The target is a BolA family transcriptional regulator from unclassified Alphaproteobacteria.

Target sequence: MSLRERIISILTKELTPIYINVVDFSEKHRGHAGYGEKGESHFDVVVVSDRFSGKSRVERQKLVYGFLAEEMKTQIHALTLKTLTVEEADKRQLFQ

Starting nanobody, numbered sequentially along the chain: QVQLVESGGGSVQAGGSLRLSCAASGKLSSISTLGWFRQAPGKEREGVAALLRIVDRTYYADSVKGRFTVSLDNAKNTVYLQMNSLKPEDTALYYCAADENYWRRPPRVSVVNYWGQGTQVTVSA

Structure prediction before any mutation:
């Protein structure tokens, strides 16, 4: 299971999201410090979940970092997050 | 790049069954969601069912829940849609879809990464 797949699996389990986008940007950072053995160290993550309702941006980020704590210590060098409620995602016209 | 080829469409009387197949090939390691959409004449393409590969979970539109079943044969890289108790309202062009993104609710069609050519399903009264 790739690190990308592990991120999706963990966040799916913890947040019951309706949408996750995980983009591995490690290839664009090849040769930089923190480049992983499998090339999976830099990720952009978009996650849409009602578990974020009523939480500030900082609180949402703390939740996600908490769920990925072990991966952040060992494999993820950089993680950029966009954390949306379902309502916020609907305003961005993401869904049907 | 990913290629999707649907088959199994046809004509059936109401109450009948059909099984659609979608053979997937190419770079499949990044695909998180495999699914089925349909487009009836004069309507927008709508999501029908999806399989969330990584977590082995499924999604169904309310209109088909209990009648349709999506499944995956990993050995053949083939996703199936078993359609039972078919109704005239199920008449549509059915599309296989594959997406790097995980989604439980169908996104806008412009966001989905890969589409098949479609297979016609016609249900007579």

All structures and binding outcomes here are computed predictions, not experimental measurements.

The first step is R53M/Y102F. The binder's Arg53, in CDR2, has no stable contact. Its CDR3 residue Tyr102 lies against the target's Ile8, Thr12, Pro17, Tyr19 and Ile20, hydrogen bonding to the backbones of Pro17 and Ile20. The pair is predicted to diminish binding, and the variant cannot be placed reliably. Losing the tyrosine hydroxyl may matter, though Met53 could share the blame.

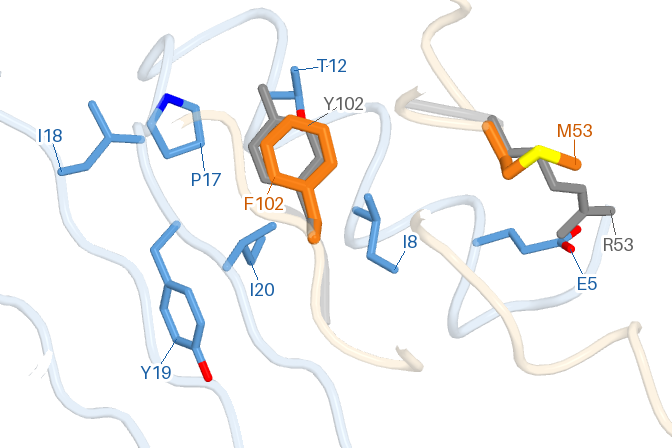
Y102F and R53M near the target's Glu5, Ile8, Thr12 and Pro17 to Ile20, with old side chains gray, new ones orange and target residues blue. The close-ups each come from a single predicted structure, whose polar contacts are dashed; the text follows the consensus of the predictions, so the two can differ.

Next comes S32W/R105W/R108Q. Ser32, in CDR1, hydrogen bonds to the target's Arg4. In CDR3, Arg105 forms a salt bridge with the target's Asp90 and touches Phe95, while Arg108 holds the target's Gln93 and Leu94. This variant is predicted to bind far worse. No dependable pose emerges, perhaps because two tryptophans crowd polar sites.

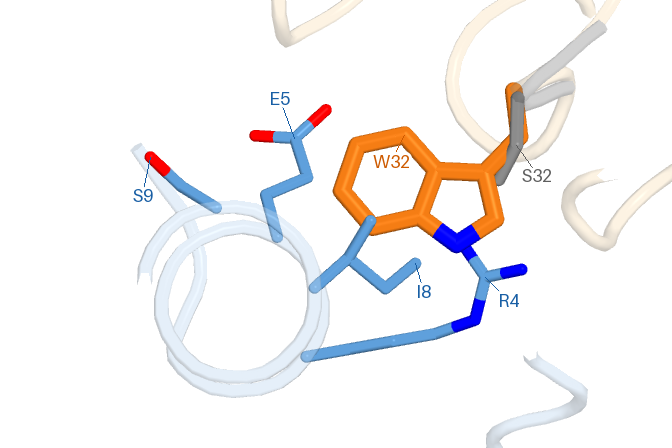
S32W, overlaid on the earlier pose, beside the target's Arg4, Glu5, Ile8 and Ser9.

Step three tries N101V/V111L in CDR3. Asn101 touches and hydrogen bonds to the target's Tyr19 and Asn21, while Val111 has no regular partner. The replacements are predicted to boost binding, making this the current lead. Val101 keeps both contacts without the hydrogen bonds, and Leu111 reaches the target's Leu94. Added nonpolar contact probably outweighs the lost bonds.

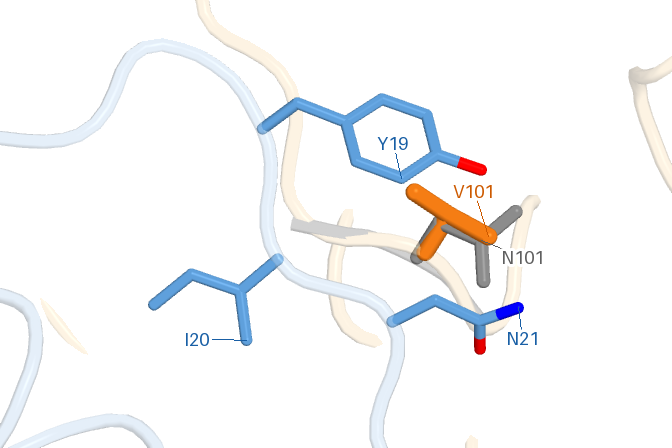
N101V beside the target's Tyr19, Ile20 and Asn21.

R104N/R108S alters two CDR3 arginines. Arg104 rests on the target's Ile18 and pairs with its backbone; Arg108 rests on the target's Gln93 and bonds to the backbone there and at Leu94. The change is expected to hurt. Asn104 preserves its contacts and Ser108 its hydrogen bonds, but the packing against Gln93 disappears, suggesting serine is too short.

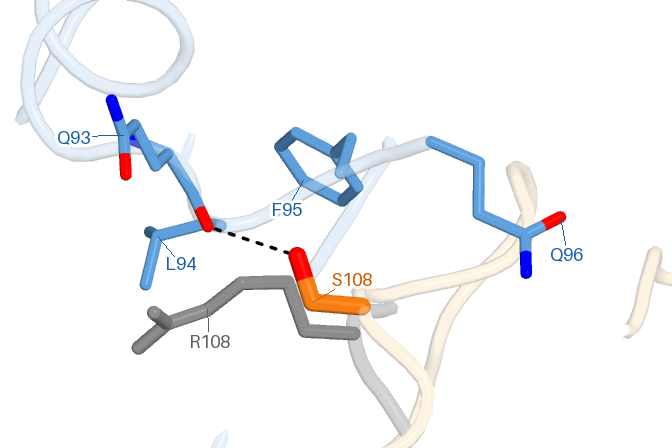
R108S with the target's Gln93 to Gln96.

In Y102F/R105K/P107N, the affected residues are Tyr102, over the target's Thr12, Pro17, Tyr19 and Ile20; Arg105, paired with the target's Asp90; and Pro107, which grazes the target's tail. Binding is predicted to diminish sharply, and placement becomes uncertain. Two replacements are conservative, but removing proline may loosen CDR3.

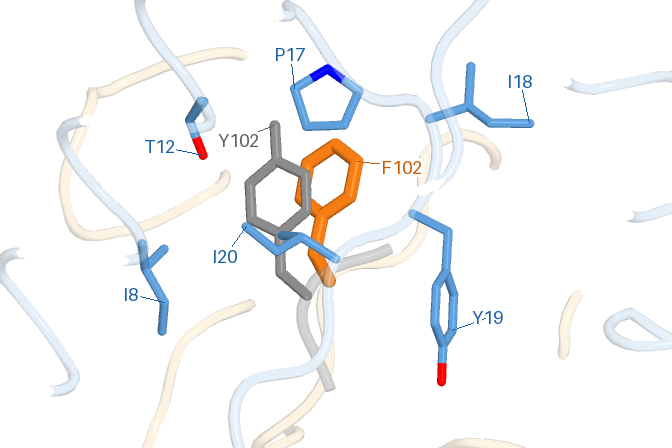
Y102F among the target's Ile8, Thr12 and Pro17 to Ile20.

Step six is S29T/V101L/P106L. Ser29 in CDR1 brushes the target's Arg4 and Glu5, Val101 meets its Tyr19 and Asn21, and Pro106 touches its Gln96 and pairs with that backbone. The trio is expected to hurt badly. With no trustworthy pose, we can only suspect that leucine fits position 101 poorly or reshapes the loop at 106.

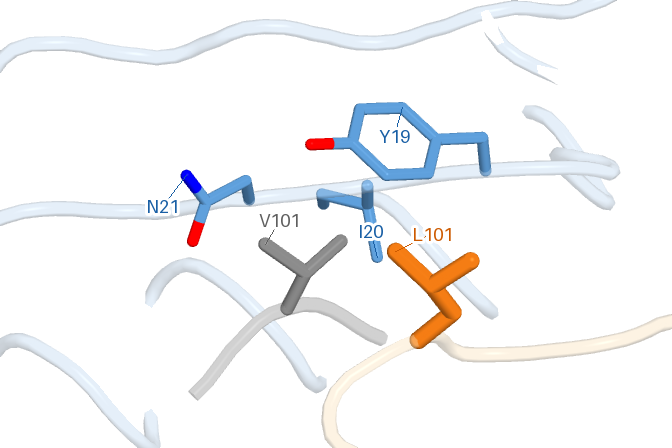
V101L next to the target's Tyr19, Ile20 and Asn21.

R57Y/R108F/L111F introduces three aromatics. Arg57 in CDR2 skims the target's Thr16, while Arg108 and Leu111 engage the target's Gln93 and Leu94. The result is predicted to bind much worse and finds no settled position. Two new rings near the target's tail may be too much bulk.

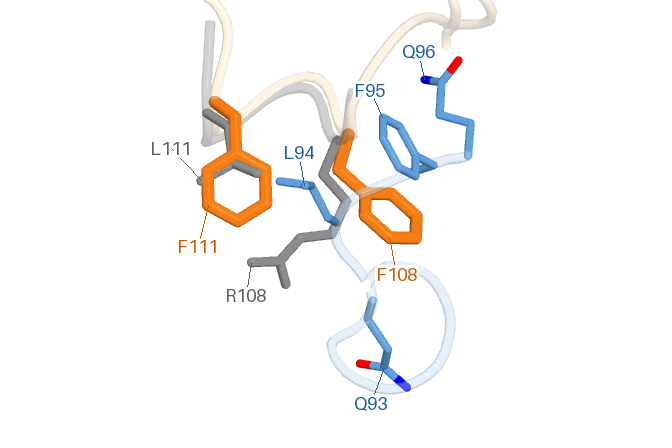
R108F and L111F beside the target's Gln93 to Gln96.

Step eight makes E100N/P107L in CDR3. Glu100 bonds through its backbone to the target's Arg4, and Pro107 lightly contacts the target's Leu94 to Gln96. Together they are predicted to diminish binding greatly. The complex is poorly defined; losing an acid near Arg4 or losing proline's rigidity could be responsible.

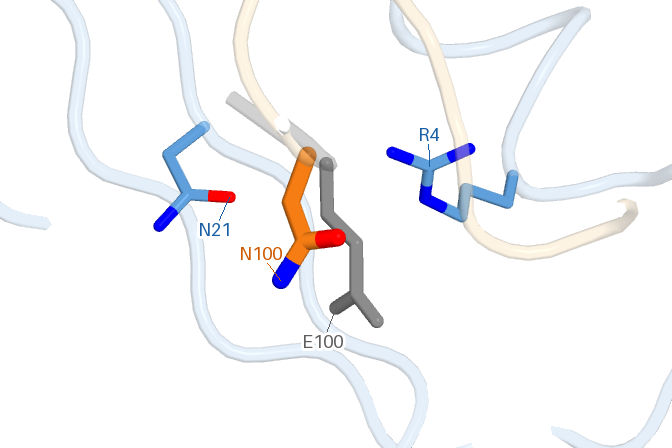
E100N near the target's Arg4 and Asn21.

Now consider P106R/L111F, where Pro106 holds the target's Gln96 and Leu111 touches its Leu94. This design is predicted to bind better and becomes the current lead. Arg106 has no lasting contact, but Phe111 settles against the target's Tyr19 and Phe95, a plausible aromatic cluster.

The wider interface shifts too. The binder's Ser29 gains a backbone bond to the target's Arg4, its Arg53 a salt bridge to the target's Glu5, and its Tyr102 contact with the target's Ile18. Framework bonds to the target's Gln96 vanish, as does the bridge to its Asp90. Either replacement could drive this rearrangement.

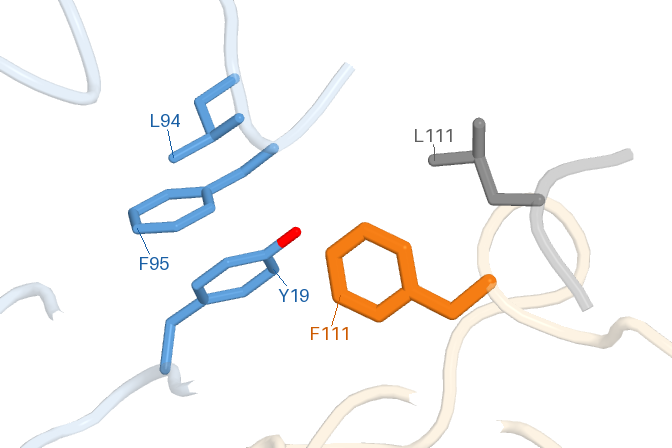
L111F, with the two binders superimposed, near the target's Tyr19, Leu94 and Phe95.

S30A/Y102D follows. Ser30 in CDR1 makes a backbone bond to the target's Arg4, and Tyr102 covers the target's Thr12 and Pro17 to Ile20. The step is expected to hurt severely and yields no credible pose. Alanine could keep a backbone bond, so the likelier cause is a small, charged aspartate on a largely nonpolar patch.

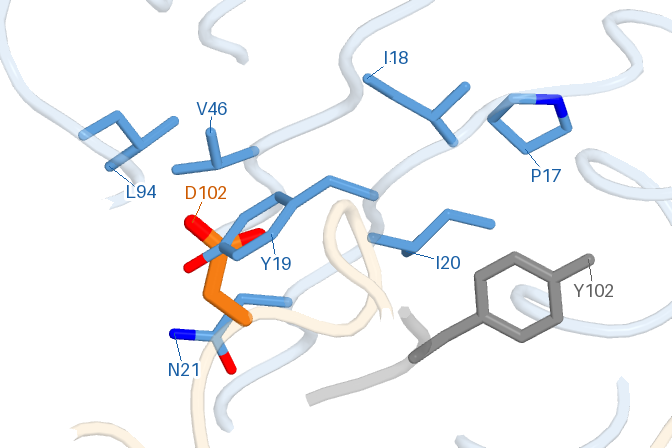
Y102D, overlaid on the earlier pose, with the target's Pro17 to Asn21, Val46 and Leu94.

Step eleven, E100N/R104A, changes two residues that make backbone bonds: Glu100 to the target's Arg4, and Arg104 to its Ile18, which it also leans on. The variant is predicted to bind worse. All these contacts survive, so they do not explain the decline, although weaker attraction to Arg4 is possible.

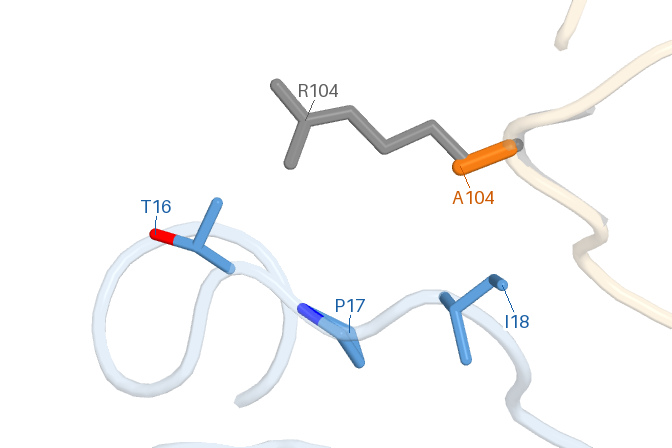
R104A beside the target's Thr16, Pro17 and Ile18.

With I31E/R104Y/F111L, the residues replaced are Ile31 in CDR1, just brushing the target's Arg4; Arg104, on its Ile18; and Phe111, against its Tyr19 and Phe95. A large loss of binding is predicted, and no clear pose remains. Giving up the ring at 111 is one candidate; a new charge at 31 might also disturb CDR1.

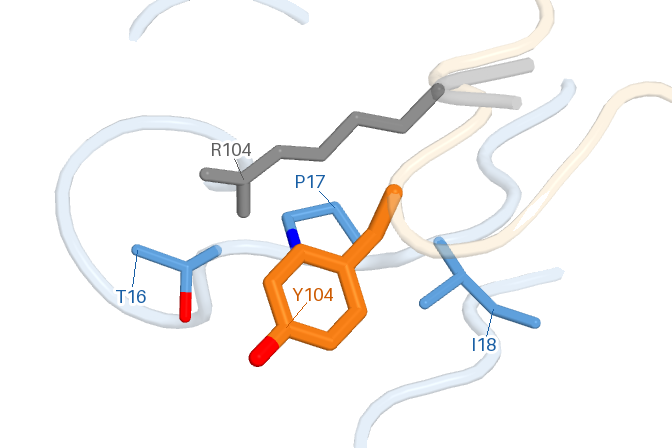
R104Y next to the target's Thr16, Pro17 and Ile18.

Step thirteen is R108I/F111Y. Arg108 now hydrogen bonds to the backbone of the target's Phe95, and Phe111 nestles against that residue and the target's Tyr19. This pair is predicted to bind far worse, with an unreliable placement. Isoleucine's side chain cannot hydrogen bond, and tyrosine's hydroxyl may suit the nonpolar cluster poorly.

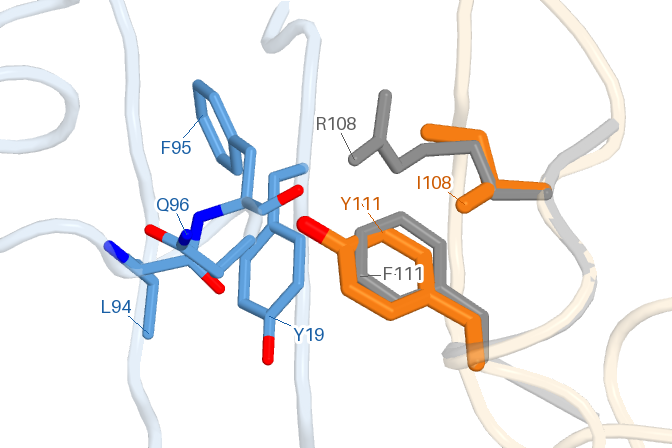
F111Y and R108I, overlaid on the earlier pose, with the target's Tyr19 and Leu94 to Gln96.

I54F/V101F/S110T enlarges three residues. Ile54 in CDR2 sits on the target's helix at Glu5, Ile8 and Ser9, Val101 meets the target's Tyr19 and Asn21, and Ser110 in CDR3 bonds to the backbone of the target's Gln96. The combination is expected to hurt greatly. No convincing complex forms, possibly because these sites lack room for rings.

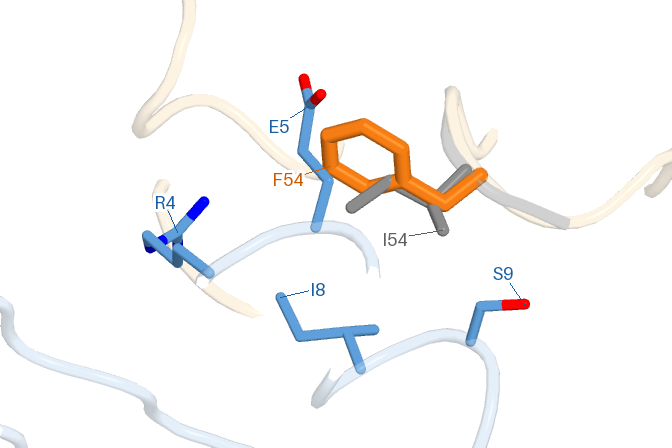
I54F, overlaid on the earlier pose, beside the target's Arg4, Glu5, Ile8 and Ser9.

Next is S32D/D56G/R104A. Ser32 hydrogen bonds to the target's Arg4, Asp56 in CDR2 has no consistent contact, and Arg104 lies on the target's Ile18. The step is predicted to boost binding, and it gives the current lead. Asp32 forms a salt bridge with Arg4, Gly56 stays clear, and Ala104 keeps both the packing and the backbone bond.

The binder's Tyr102 also gains contact with the target's Ile8 and a hydrogen bond to its Thr12. In exchange, the binder's Ser30 and Glu100 lose their bonds to Arg4, its Ile54 leaves the target's Ser9, and its Arg53 comes near the like-charged Arg4. The new salt bridge is an appealing explanation, but it is not tested alone.

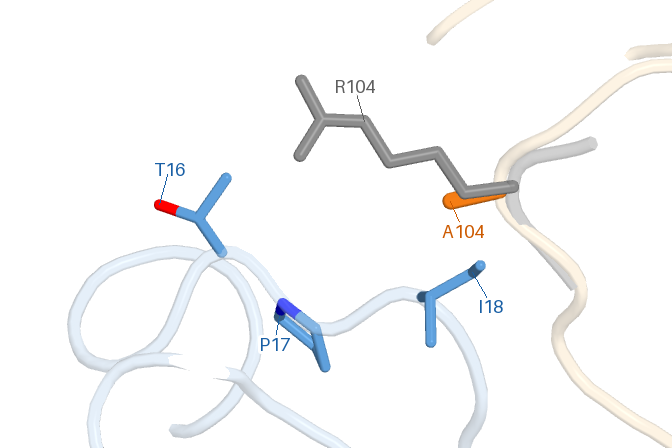
R104A against the target's Thr16, Pro17 and Ile18.

D32Q/R57Y/Y102Q replaces Asp32, which bridges to the target's Arg4; Arg57, which grazes its Thr12 and Thr16; and Tyr102, which spans its helix and strand. Binding is predicted to diminish steeply, leaving the pose in doubt. Glutamine offers neither the charge at 32 nor the ring at 102, and both losses may count.

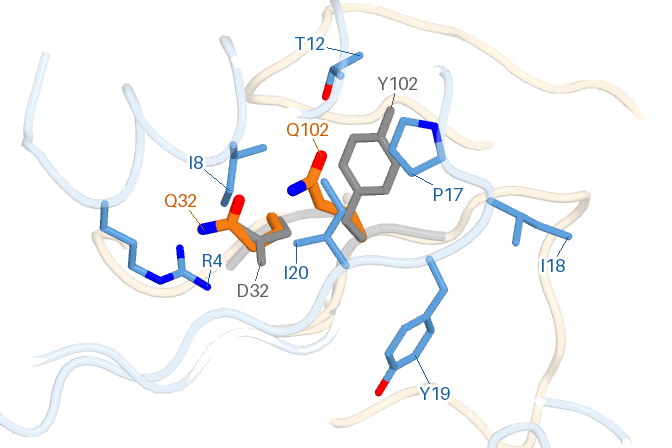
Y102Q and D32Q, overlaid on the earlier pose, with the target's Arg4, Ile8, Thr12 and Pro17 to Ile20.

Step seventeen is I54V/E100N/F111L. Ile54 touches the target's Glu5 and Ile8, Glu100 only skims its Arg4 and Asn21, and Phe111 lies against its Tyr19 and Phe95. The variant is predicted to bind much worse. Val54 keeps its contacts and Asn100 gains a backbone bond to Asn21, but Leu111 loses Tyr19 and scarcely reaches Phe95. The binder's Tyr102 also loses the target's Ile8 and the bond to Thr12, and its Arg108 stops packing against Phe95. A loosened aromatic cluster is a likely contributor.

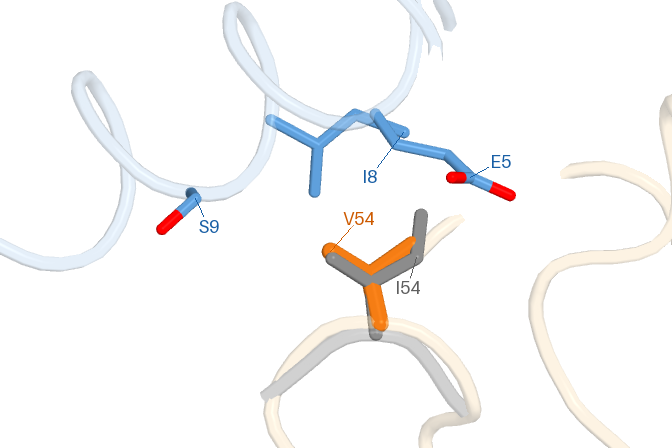
I54V beside the target's Glu5, Ile8 and Ser9.

The best design overall is that of step fifteen, carrying S32D/D56G/N101V/R104A/P106R/V111F. It is predicted to bind far better than the start, with a confidently modelled interface.

Final sequence: QVQLVESGGGSVQAGGSLRLSCAASGKLSSIDTLGWFRQAPGKEREGVAALLRIVGRTYYADSVKGRFTVSLDNAKNTVYLQMNSLKPEDTALYYCAADEVYWARRPRVSFVNYWGQGTQVTVSA

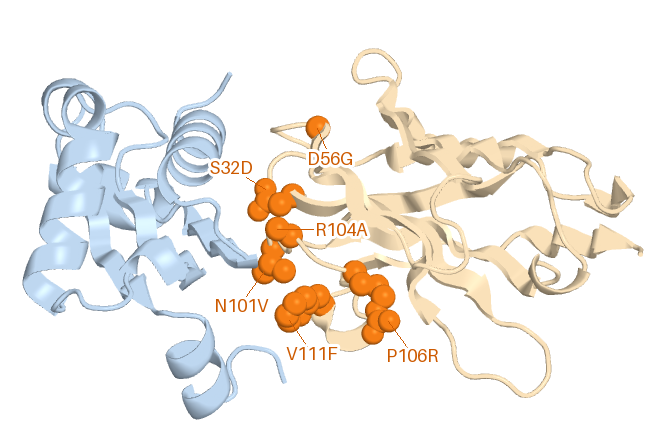
The whole final complex, with the target pale blue, the binder pale orange and side chains that differ from the start as orange spheres.

For this target, the predictions favor a binder that covers the helix from Arg4 to Thr12, the neighboring strand from Ile18 to Asn21, and Phe95. At the center, they favor tyrosine at binder position 102, bridging helix and strand and pairing with the backbone of the target's Ile20. Around it, they favor a compact valine at 101, and Trp103 and Phe111 against the target's Tyr19 and Phe95. Position 104 pairs with the target's Ile18 through its backbone, so alanine can suffice.

Along the helix, the predictions favor the binder's Asp32 opposite the target's Arg4, its Arg53 opposite the target's Glu5, and its aliphatic Ile54 and Val55 over the target's Ile8 and Thr12. They disfavor replacing the binder's Tyr102, Arg108 or Glu100, enlarging its Val101, or swapping its Phe111 for leucine or tyrosine. Because every step combines replacements, each of these preferences remains an inference.